Editing a minibinder against a bacterial S4 domain protein

The starting design was an 89-residue helical minibinder, set with its first two helices against a bacterial RNA-binding S4 domain-containing protein. All structures and binding effects described here were computed from models of the complex, not measured.

Target: MRQVIVESQEITLEALLKWSGITPTGGQAKRLIQSGMVEVNSIIETRRGRKLVPGDIVHIINTDETIQVVRR

Starting design: MSAEEAARRRRRRGFLRFALPLLDIVARTRDPAAVRAAREIIDLAARSDDKEEIKRRFRALARKFGLEGDVDAFSAELSEWMRVKRETQ

Modelled complex:
């Protein structure tokens, strides 16, 4: 499981995927999210602007890619 | 990083390299049904090694949604994913 450290209290789901290097472009992050391939806390999330907070767990369906959002 | 961890990363990247172009292709239709059909193909490709069945399902999708020009590119990406999956098991 990978951890992504946020300096602020929140980051959007799209920004998380882009910053983490999972998708190289924002368009690909949008595609992945809006197609229903991303879960936040085990629930499919299709809103790319979903705000994430420390403790949220993001999973890419059909992969072992799981990201925990953490605070420094 | 262990060899096992490196193989898992390669498999993840290989899968997304396969899945993301397919999602881009069907997004051009602006039809949610095409996206759902692509998702089913992606899900099947994750759990199945039956390349011919997966190709058959994409050809059917392509006929339904006017994407016949993308069949060869899909087949090439599917073959690469099957290779990566095999090599990273």
């Amino acid at each position: 499981m990978r951890q992504v450290i946020v300096e602020s209290q929140e980051i959007t789901l799209e920004a998380l995927l882009k910053w983490s290097g999972i998708t190289p472009t924002g368009g690909q992050a949008k595609r992945l999210i809006q197609s229903g391939m991303v879960e936040v806390n085990s629930i499919i999330e299709t809103r790319r602007g979903r705000k994430l907070v420390p403790g949220d767990i993001v999973h890419i369906i059909n992969t072992d890619e799981t990201i925990q959002v953490v605070r420094r | 990083m262990s060899a096992e961890e490196a193989a898992r990363r390669r498999r993840r990247r290989g899968f997304l390299r396969f899945a993301l172009p397919l999602l881009d292709i069907v997004a051009r239709t602006r039809d949610p049904a095409a996206v759902r059909a692509a998702r089913e193909i992606i899900d099947l490709a994750a759990r199945s090694d039956d390349k011919e069945e997966i190709k058959r399902r994409f050809r059917a999708l392509a006929r339904k949604f006017g994407l016949e020009g993308d069949v060869d590119a899909f087949s090439a990406e599917l073959s690469e994913w099957m290779r990566v999956k095999r090599e990273t098991q």

On the binder's first helix, Arg8 and Arg12 met an acidic target loop at Asp64 and Glu65, and Phe15 lay against target Met37, Asn62 and Thr63. Binder Leu20, Leu23, Asp24 and Ala27 followed the target helix bearing Gln28, Arg31, Leu32 and Ser35. The binder's second helix covered target Ser35, Gly36, Met37 and Asn62, with Arg39 hydrogen bonding to the backbone of the first two. Each mutant was built on the running best and compared with it.

1. R8E reversed the charge of a binder arginine that formed a salt bridge with target Asp64. Predicted binding was much weaker, and no reliable pose emerged. The edit probably turned an attraction into a repulsion.

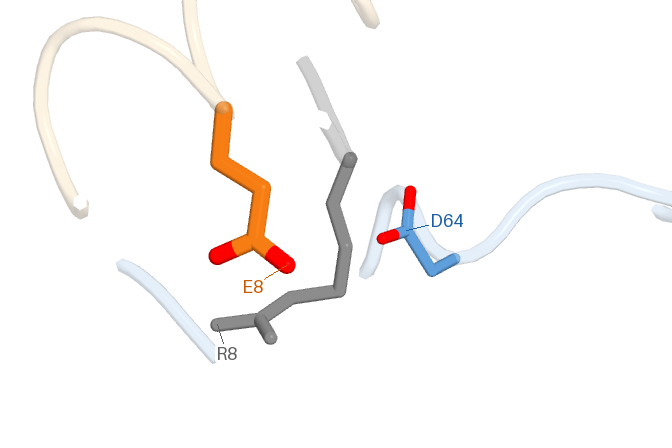
R8E beside target Asp64, with the old side chain in gray, the new one in orange and target residues in blue. The close-ups each come from a single predicted structure, whose polar contacts are dashed; the text goes by what most predictions agree on, which may be fewer bonds.

2. R8E was paired with L23F, altering both the Asp64 salt bridge and a leucine resting on target Arg31 and Ser35. The pair was predicted to be severely damaging, and the binder's placement was uncertain. Since R8E was harmful enough alone, this said little about the phenylalanine.

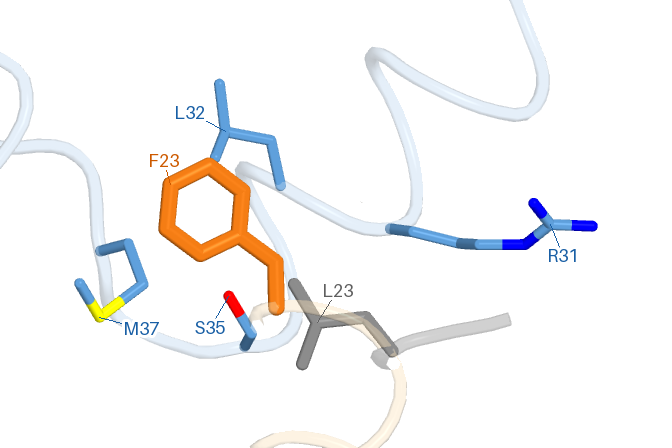
L23F with target Arg31, Leu32, Ser35 and Met37.

3. R8Q and R12E replaced both arginines facing the acidic loop. Arg12 had bridged to target Asp64 and Glu65 and touched Thr63, though it also lay near the like-charged target Arg2. Predicted binding weakened, with no dependable pose. Losing two positive charges and adding a negative one likely suited the loop poorly.

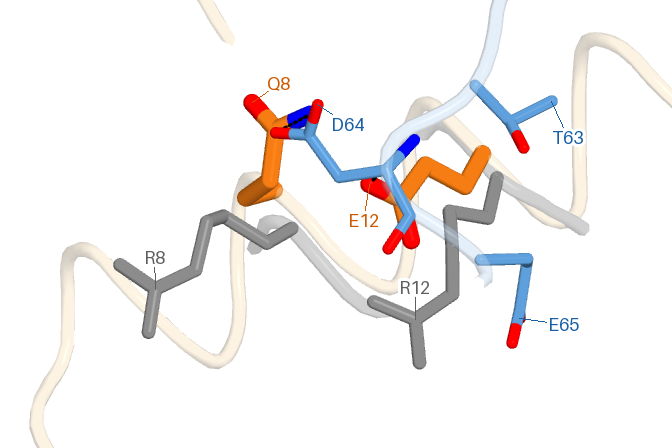
R12E and R8Q with target Thr63, Asp64 and Glu65.

4. L23F alone enlarged the leucine lying on target Arg31 and Ser35. Predicted binding fell sharply, and the model could not settle on a pose. A rigid aromatic ring may be too bulky for this spot against the target helix.

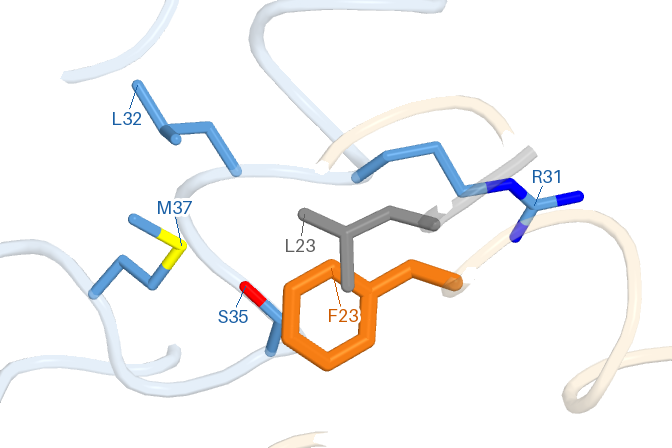
L23F near target Arg31, Leu32, Ser35 and Met37.

5. F15Y added a hydroxyl to the ring contacting target Met37, Asn62 and Thr63, while D24E lengthened the acid paired with target Arg31. Predicted binding was stronger, and both edits entered the running best. Tyr15 kept the ring's contacts and gained a hydrogen bond to Asn62; Glu24 lay against Arg31 without a salt bridge in this model. The hydrogen bond is a plausible cause, but the edits were not separated.

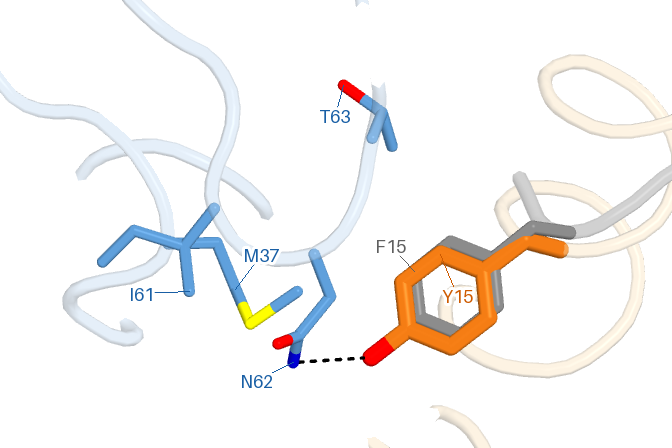
F15Y with target Met37, Ile61, Asn62 and Thr63.

6. D43R replaced a second-helix aspartate that hydrogen bonded to target Asn62. It was predicted to be very damaging and left no trustworthy pose. Arginine is much longer and its side chain donates hydrogen bonds rather than accepting them, so it probably could not fill the aspartate's role.

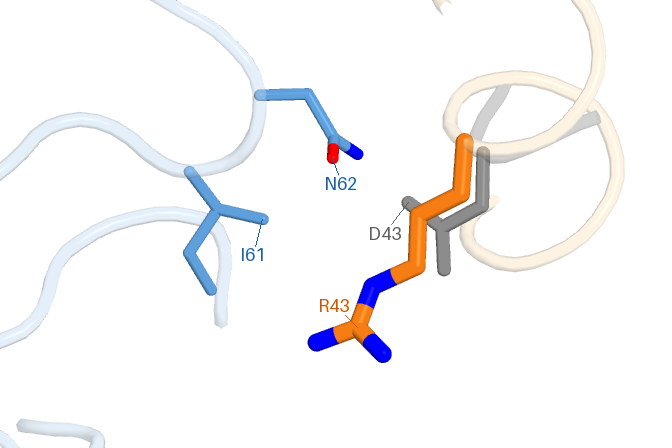
D43R with target Ile61 and Asn62.

7. Y15N removed the ring on target Met37, Asn62 and Thr63, and L23F again enlarged the leucine on the target helix. Predicted binding was far weaker, with the pose unresolved. Asparagine offers much less packing surface than tyrosine, but L23F could account for the result by itself.

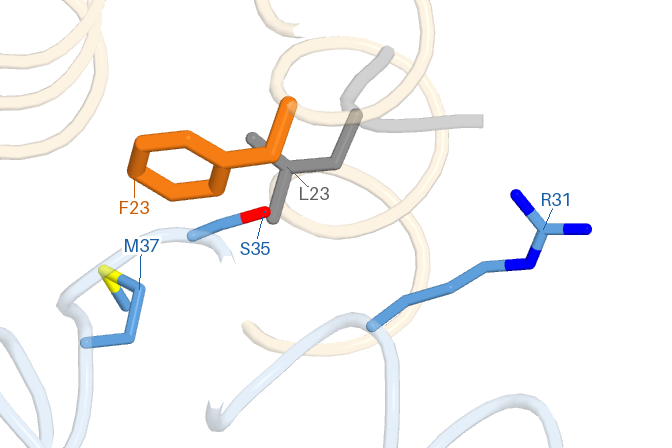
L23F with target Arg31, Ser35 and Met37.

8. A27T put a branched side chain in place of the alanine touching target Arg31. This mutant had weaker predicted binding. Thr27 still touched Arg31, but target Ser35 lost its contact with binder Val35 and gained packing from binder Arg39. The added bulk may have shifted the fit, and threonine also suits a helix less well than alanine.

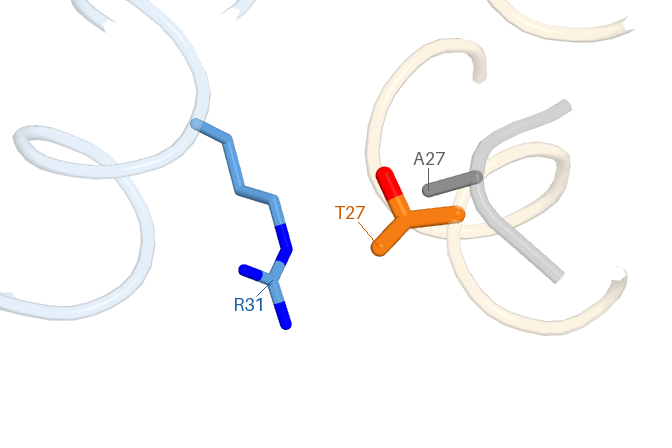
A27T beside target Arg31.

9. R8Q alone neutralized the arginine that lay against target Asp64 and formed a salt bridge with it. The edit was predicted to be damaging. Gln8 still touched Asp64, but the bridge was gone, as was binder Val35's contact with target Ser35. Together with R8E, this suggested a preference for positive charge, with a neutral residue costing less than an acidic one.

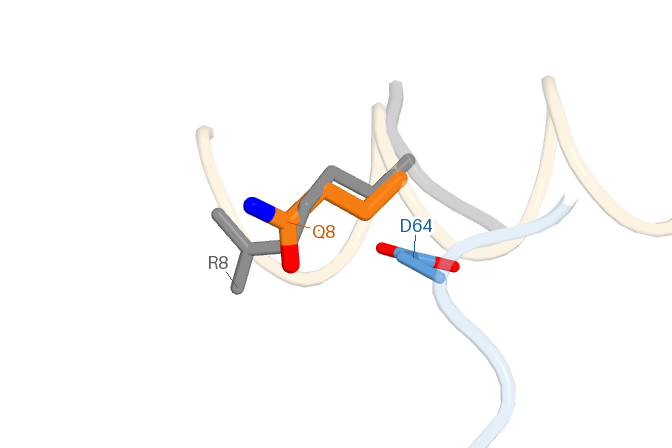
R8Q beside target Asp64.

10. L16K put a charge on a leucine that contacted target Leu32 in the running best, and E24D shortened the acid lying on target Arg31. Predicted binding dropped steeply, and no convincing pose was found. Burying lysine against a hydrophobic surface would be costly, though the shorter acid may have contributed.

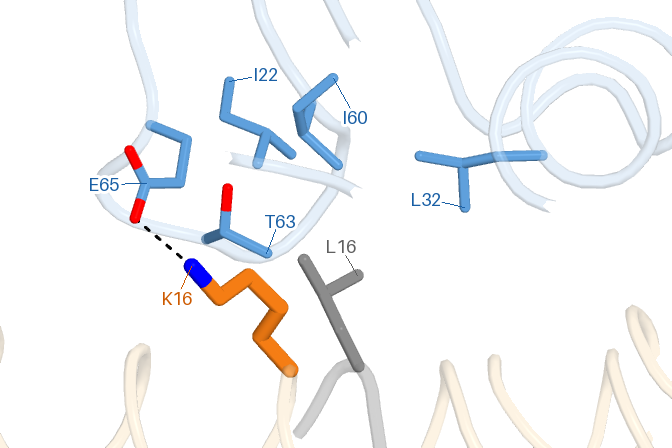
L16K with target Ile22, Leu32, Ile60, Thr63 and Glu65.

11. P21F in the first helix and K51E in the third changed two residues with no consistent target contact. Predicted binding was much stronger, and both were carried forward. Neither new residue made steady contact either. Elsewhere, binder Leu16 gained packing on target Thr63, Ala19 on Met37 and Arg39 on Ser35, while Arg8 lost its packing on Asp64. Removing a proline may have let the first helix sit better, but the contacts did not reveal which edit mattered.

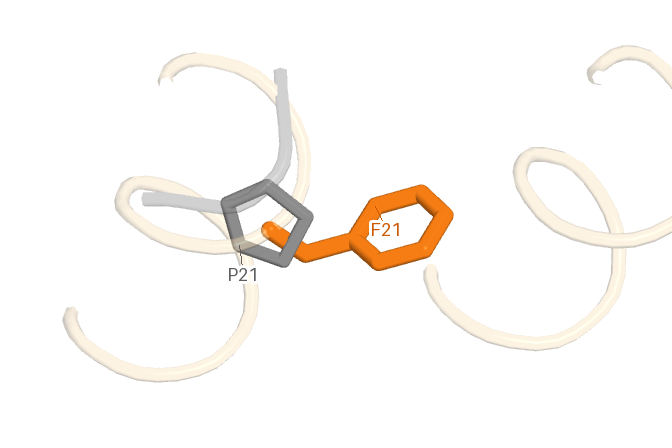
P21F, with no target residue close enough to be drawn.

12. L16S and A46S placed serines where the binder touched target Thr63 and Asn62, respectively. The combination was predicted to be highly damaging, and its pose was unreliable. As with L16K, losing the leucine's nonpolar packing was a likely factor, although neither mutant tested that position alone.

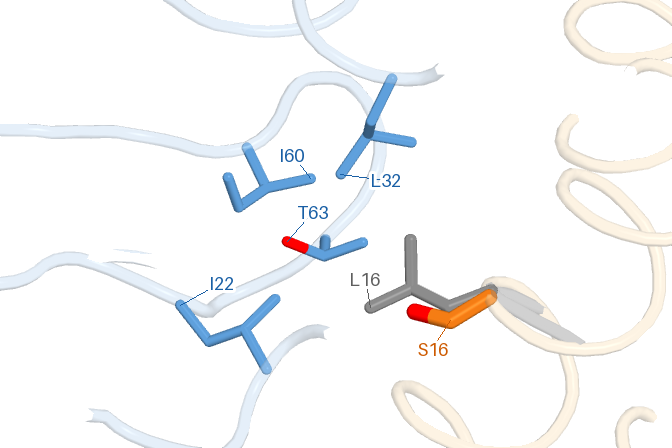
L16S, overlaid on the earlier design's pose, with target Ile22, Leu32, Ile60 and Thr63.

13. L23A trimmed the leucine that now contacted target Arg31, Leu32 and Ser35, and A27E introduced an acid where alanine met Arg31. Predicted binding declined. Ala23 only grazed Arg31 and Ser35, Glu27 hardly reached Arg31, and binder Val35 and Arg39 lost their packing on Ser35. The interface seemed to loosen, with no new salt bridge to compensate.

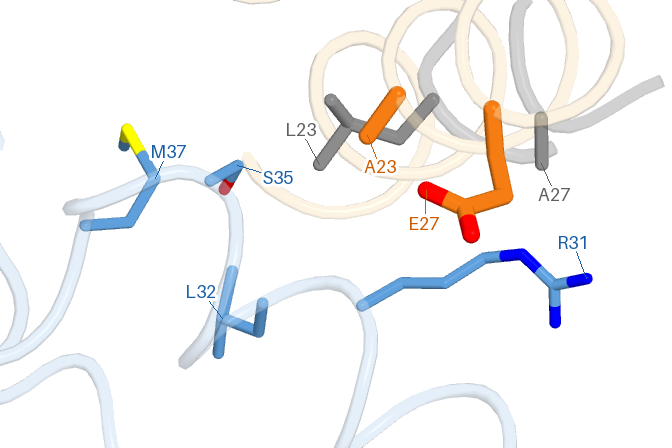
L23A and A27E with target Arg31, Leu32, Ser35 and Met37.

14. L23S made the same leucine small and polar, while D43V removed the carboxylate bonded to target Asn62. The result was weaker predicted binding. Ser23 touched target Arg31 and hydrogen bonded to Ser35 but lost Leu32, and Val43 scarcely met Asn62. Binder Arg39 gained packing on target Gly36 but lost its bond to the Ser35 backbone, and binder Ala19 and Val35 lost their contacts. One new hydrogen bond apparently could not offset these losses.

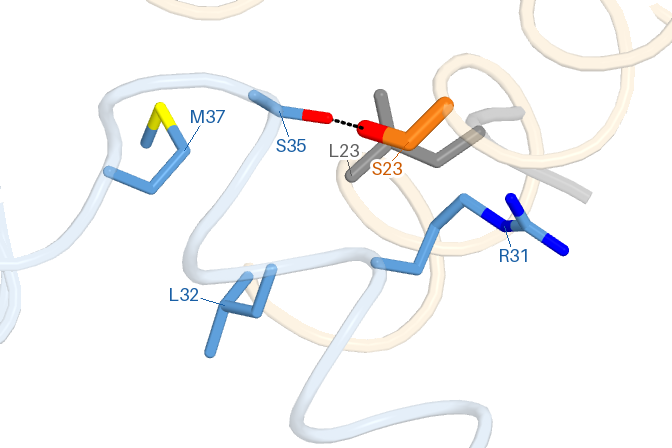
L23S with target Arg31, Leu32, Ser35 and Met37.

15. I42M exchanged the branched isoleucine on target Met37 for a longer, flexible side chain. It was predicted to be advantageous and joined the running best. Met42 kept the Met37 contact, while binder Ala19 lost its own and Arg39 stopped packing on target Ser35. Methionine may mold better to this surface, though the contacts alone did not explain the gain.

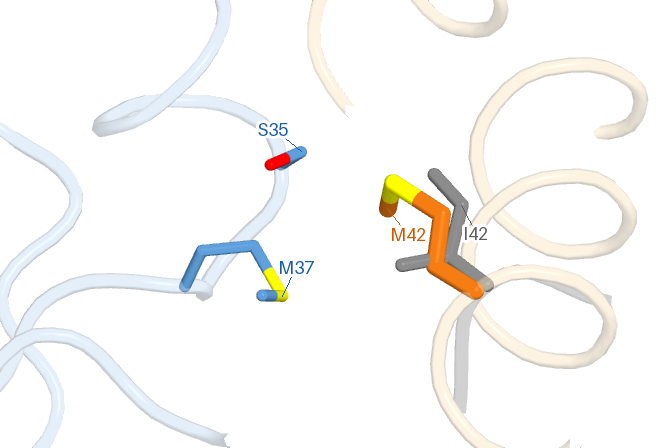
I42M with target Ser35 and Met37.

16. Y15Q replaced the tyrosine that covered target Met37, Asn62 and Thr63 and hydrogen bonded to Asn62. Predicted binding was greatly weakened, and the binder had no well-defined pose. Glutamine can form hydrogen bonds, so the result suggested that the broad aromatic ring mattered.

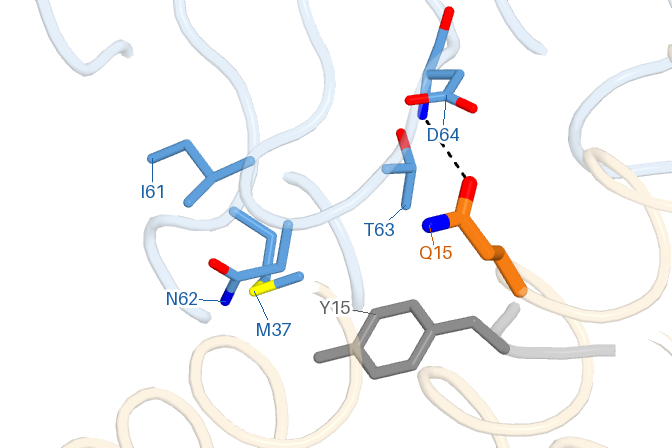
Y15Q with target Met37, Ile61, Asn62, Thr63 and Asp64.

17. Y15F and E24D restored two starting residues, changing the tyrosine bonded to target Asn62 and the glutamate that by now formed a salt bridge with target Arg31. Predicted binding was much weaker. Phe15 kept the ring's packing and Asp24 kept the bridge, leaving the Asn62 hydrogen bond as the visible loss. That pointed to the hydroxyl, but the length of the acid could also have mattered.

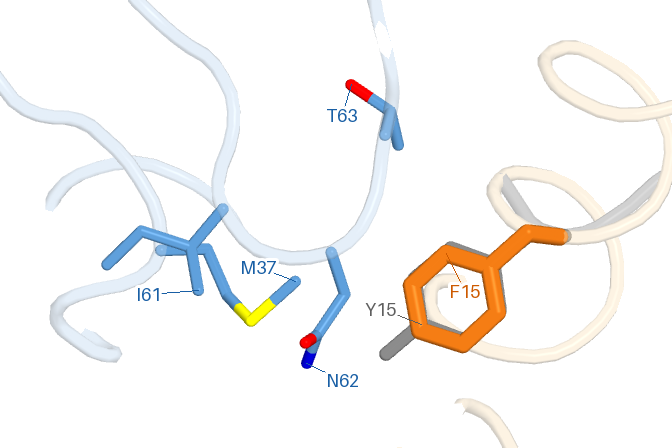
Y15F with target Met37, Ile61, Asn62 and Thr63.

The best design overall was mutant 15, carrying F15Y, P21F, D24E, I42M and K51E. Its interface was modelled with confidence, and its predicted binding was far stronger than that of the starting design.

Final design: MSAEEAARRRRRRGYLRFALFLLEIVARTRDPAAVRAAREIMDLAARSDDEEEIKRRFRALARKFGLEGDVDAFSAELSEWMRVKRETQ

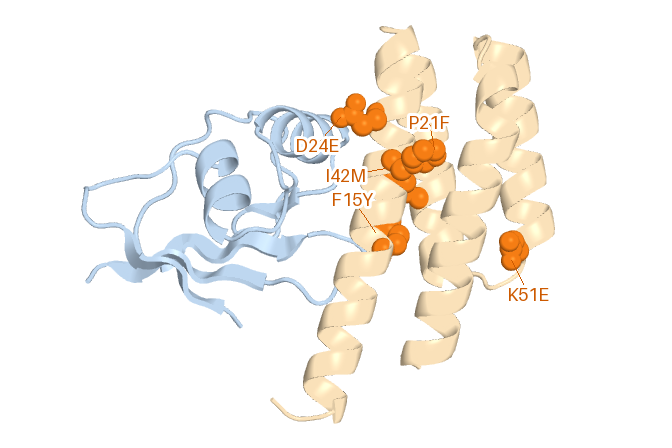
The final complex, with the target in pale blue, the binder in pale orange and side chains that differ from the start as orange spheres.

Against this target, the predictions favored positive charge at binder positions 8 and 12, facing target Asp64 and Glu65. Around target Met37, Asn62 and Thr63, they favored tyrosine at 15 for packing and hydrogen bonding, methionine at 42 and a short hydrogen bond acceptor, aspartate, at 43. Along the target helix, the best design had leucines at 16, 20 and 23, glutamate at 24 to pair with Arg31, and a small alanine at 27. Binder Val35, Arg39 and Ala46 completed the interface but were never tested alone. Away from the contact surface, Phe21 and Glu51 were favored as a pair.

The predictions argued against removing or reversing the charge at 8, losing the ring at 15, adding bulk at 23 or 27, and placing arginine at 43. With less certainty, because the edits came in pairs, they also disfavored an acid at 12, polar residues at 16 and small residues at 23.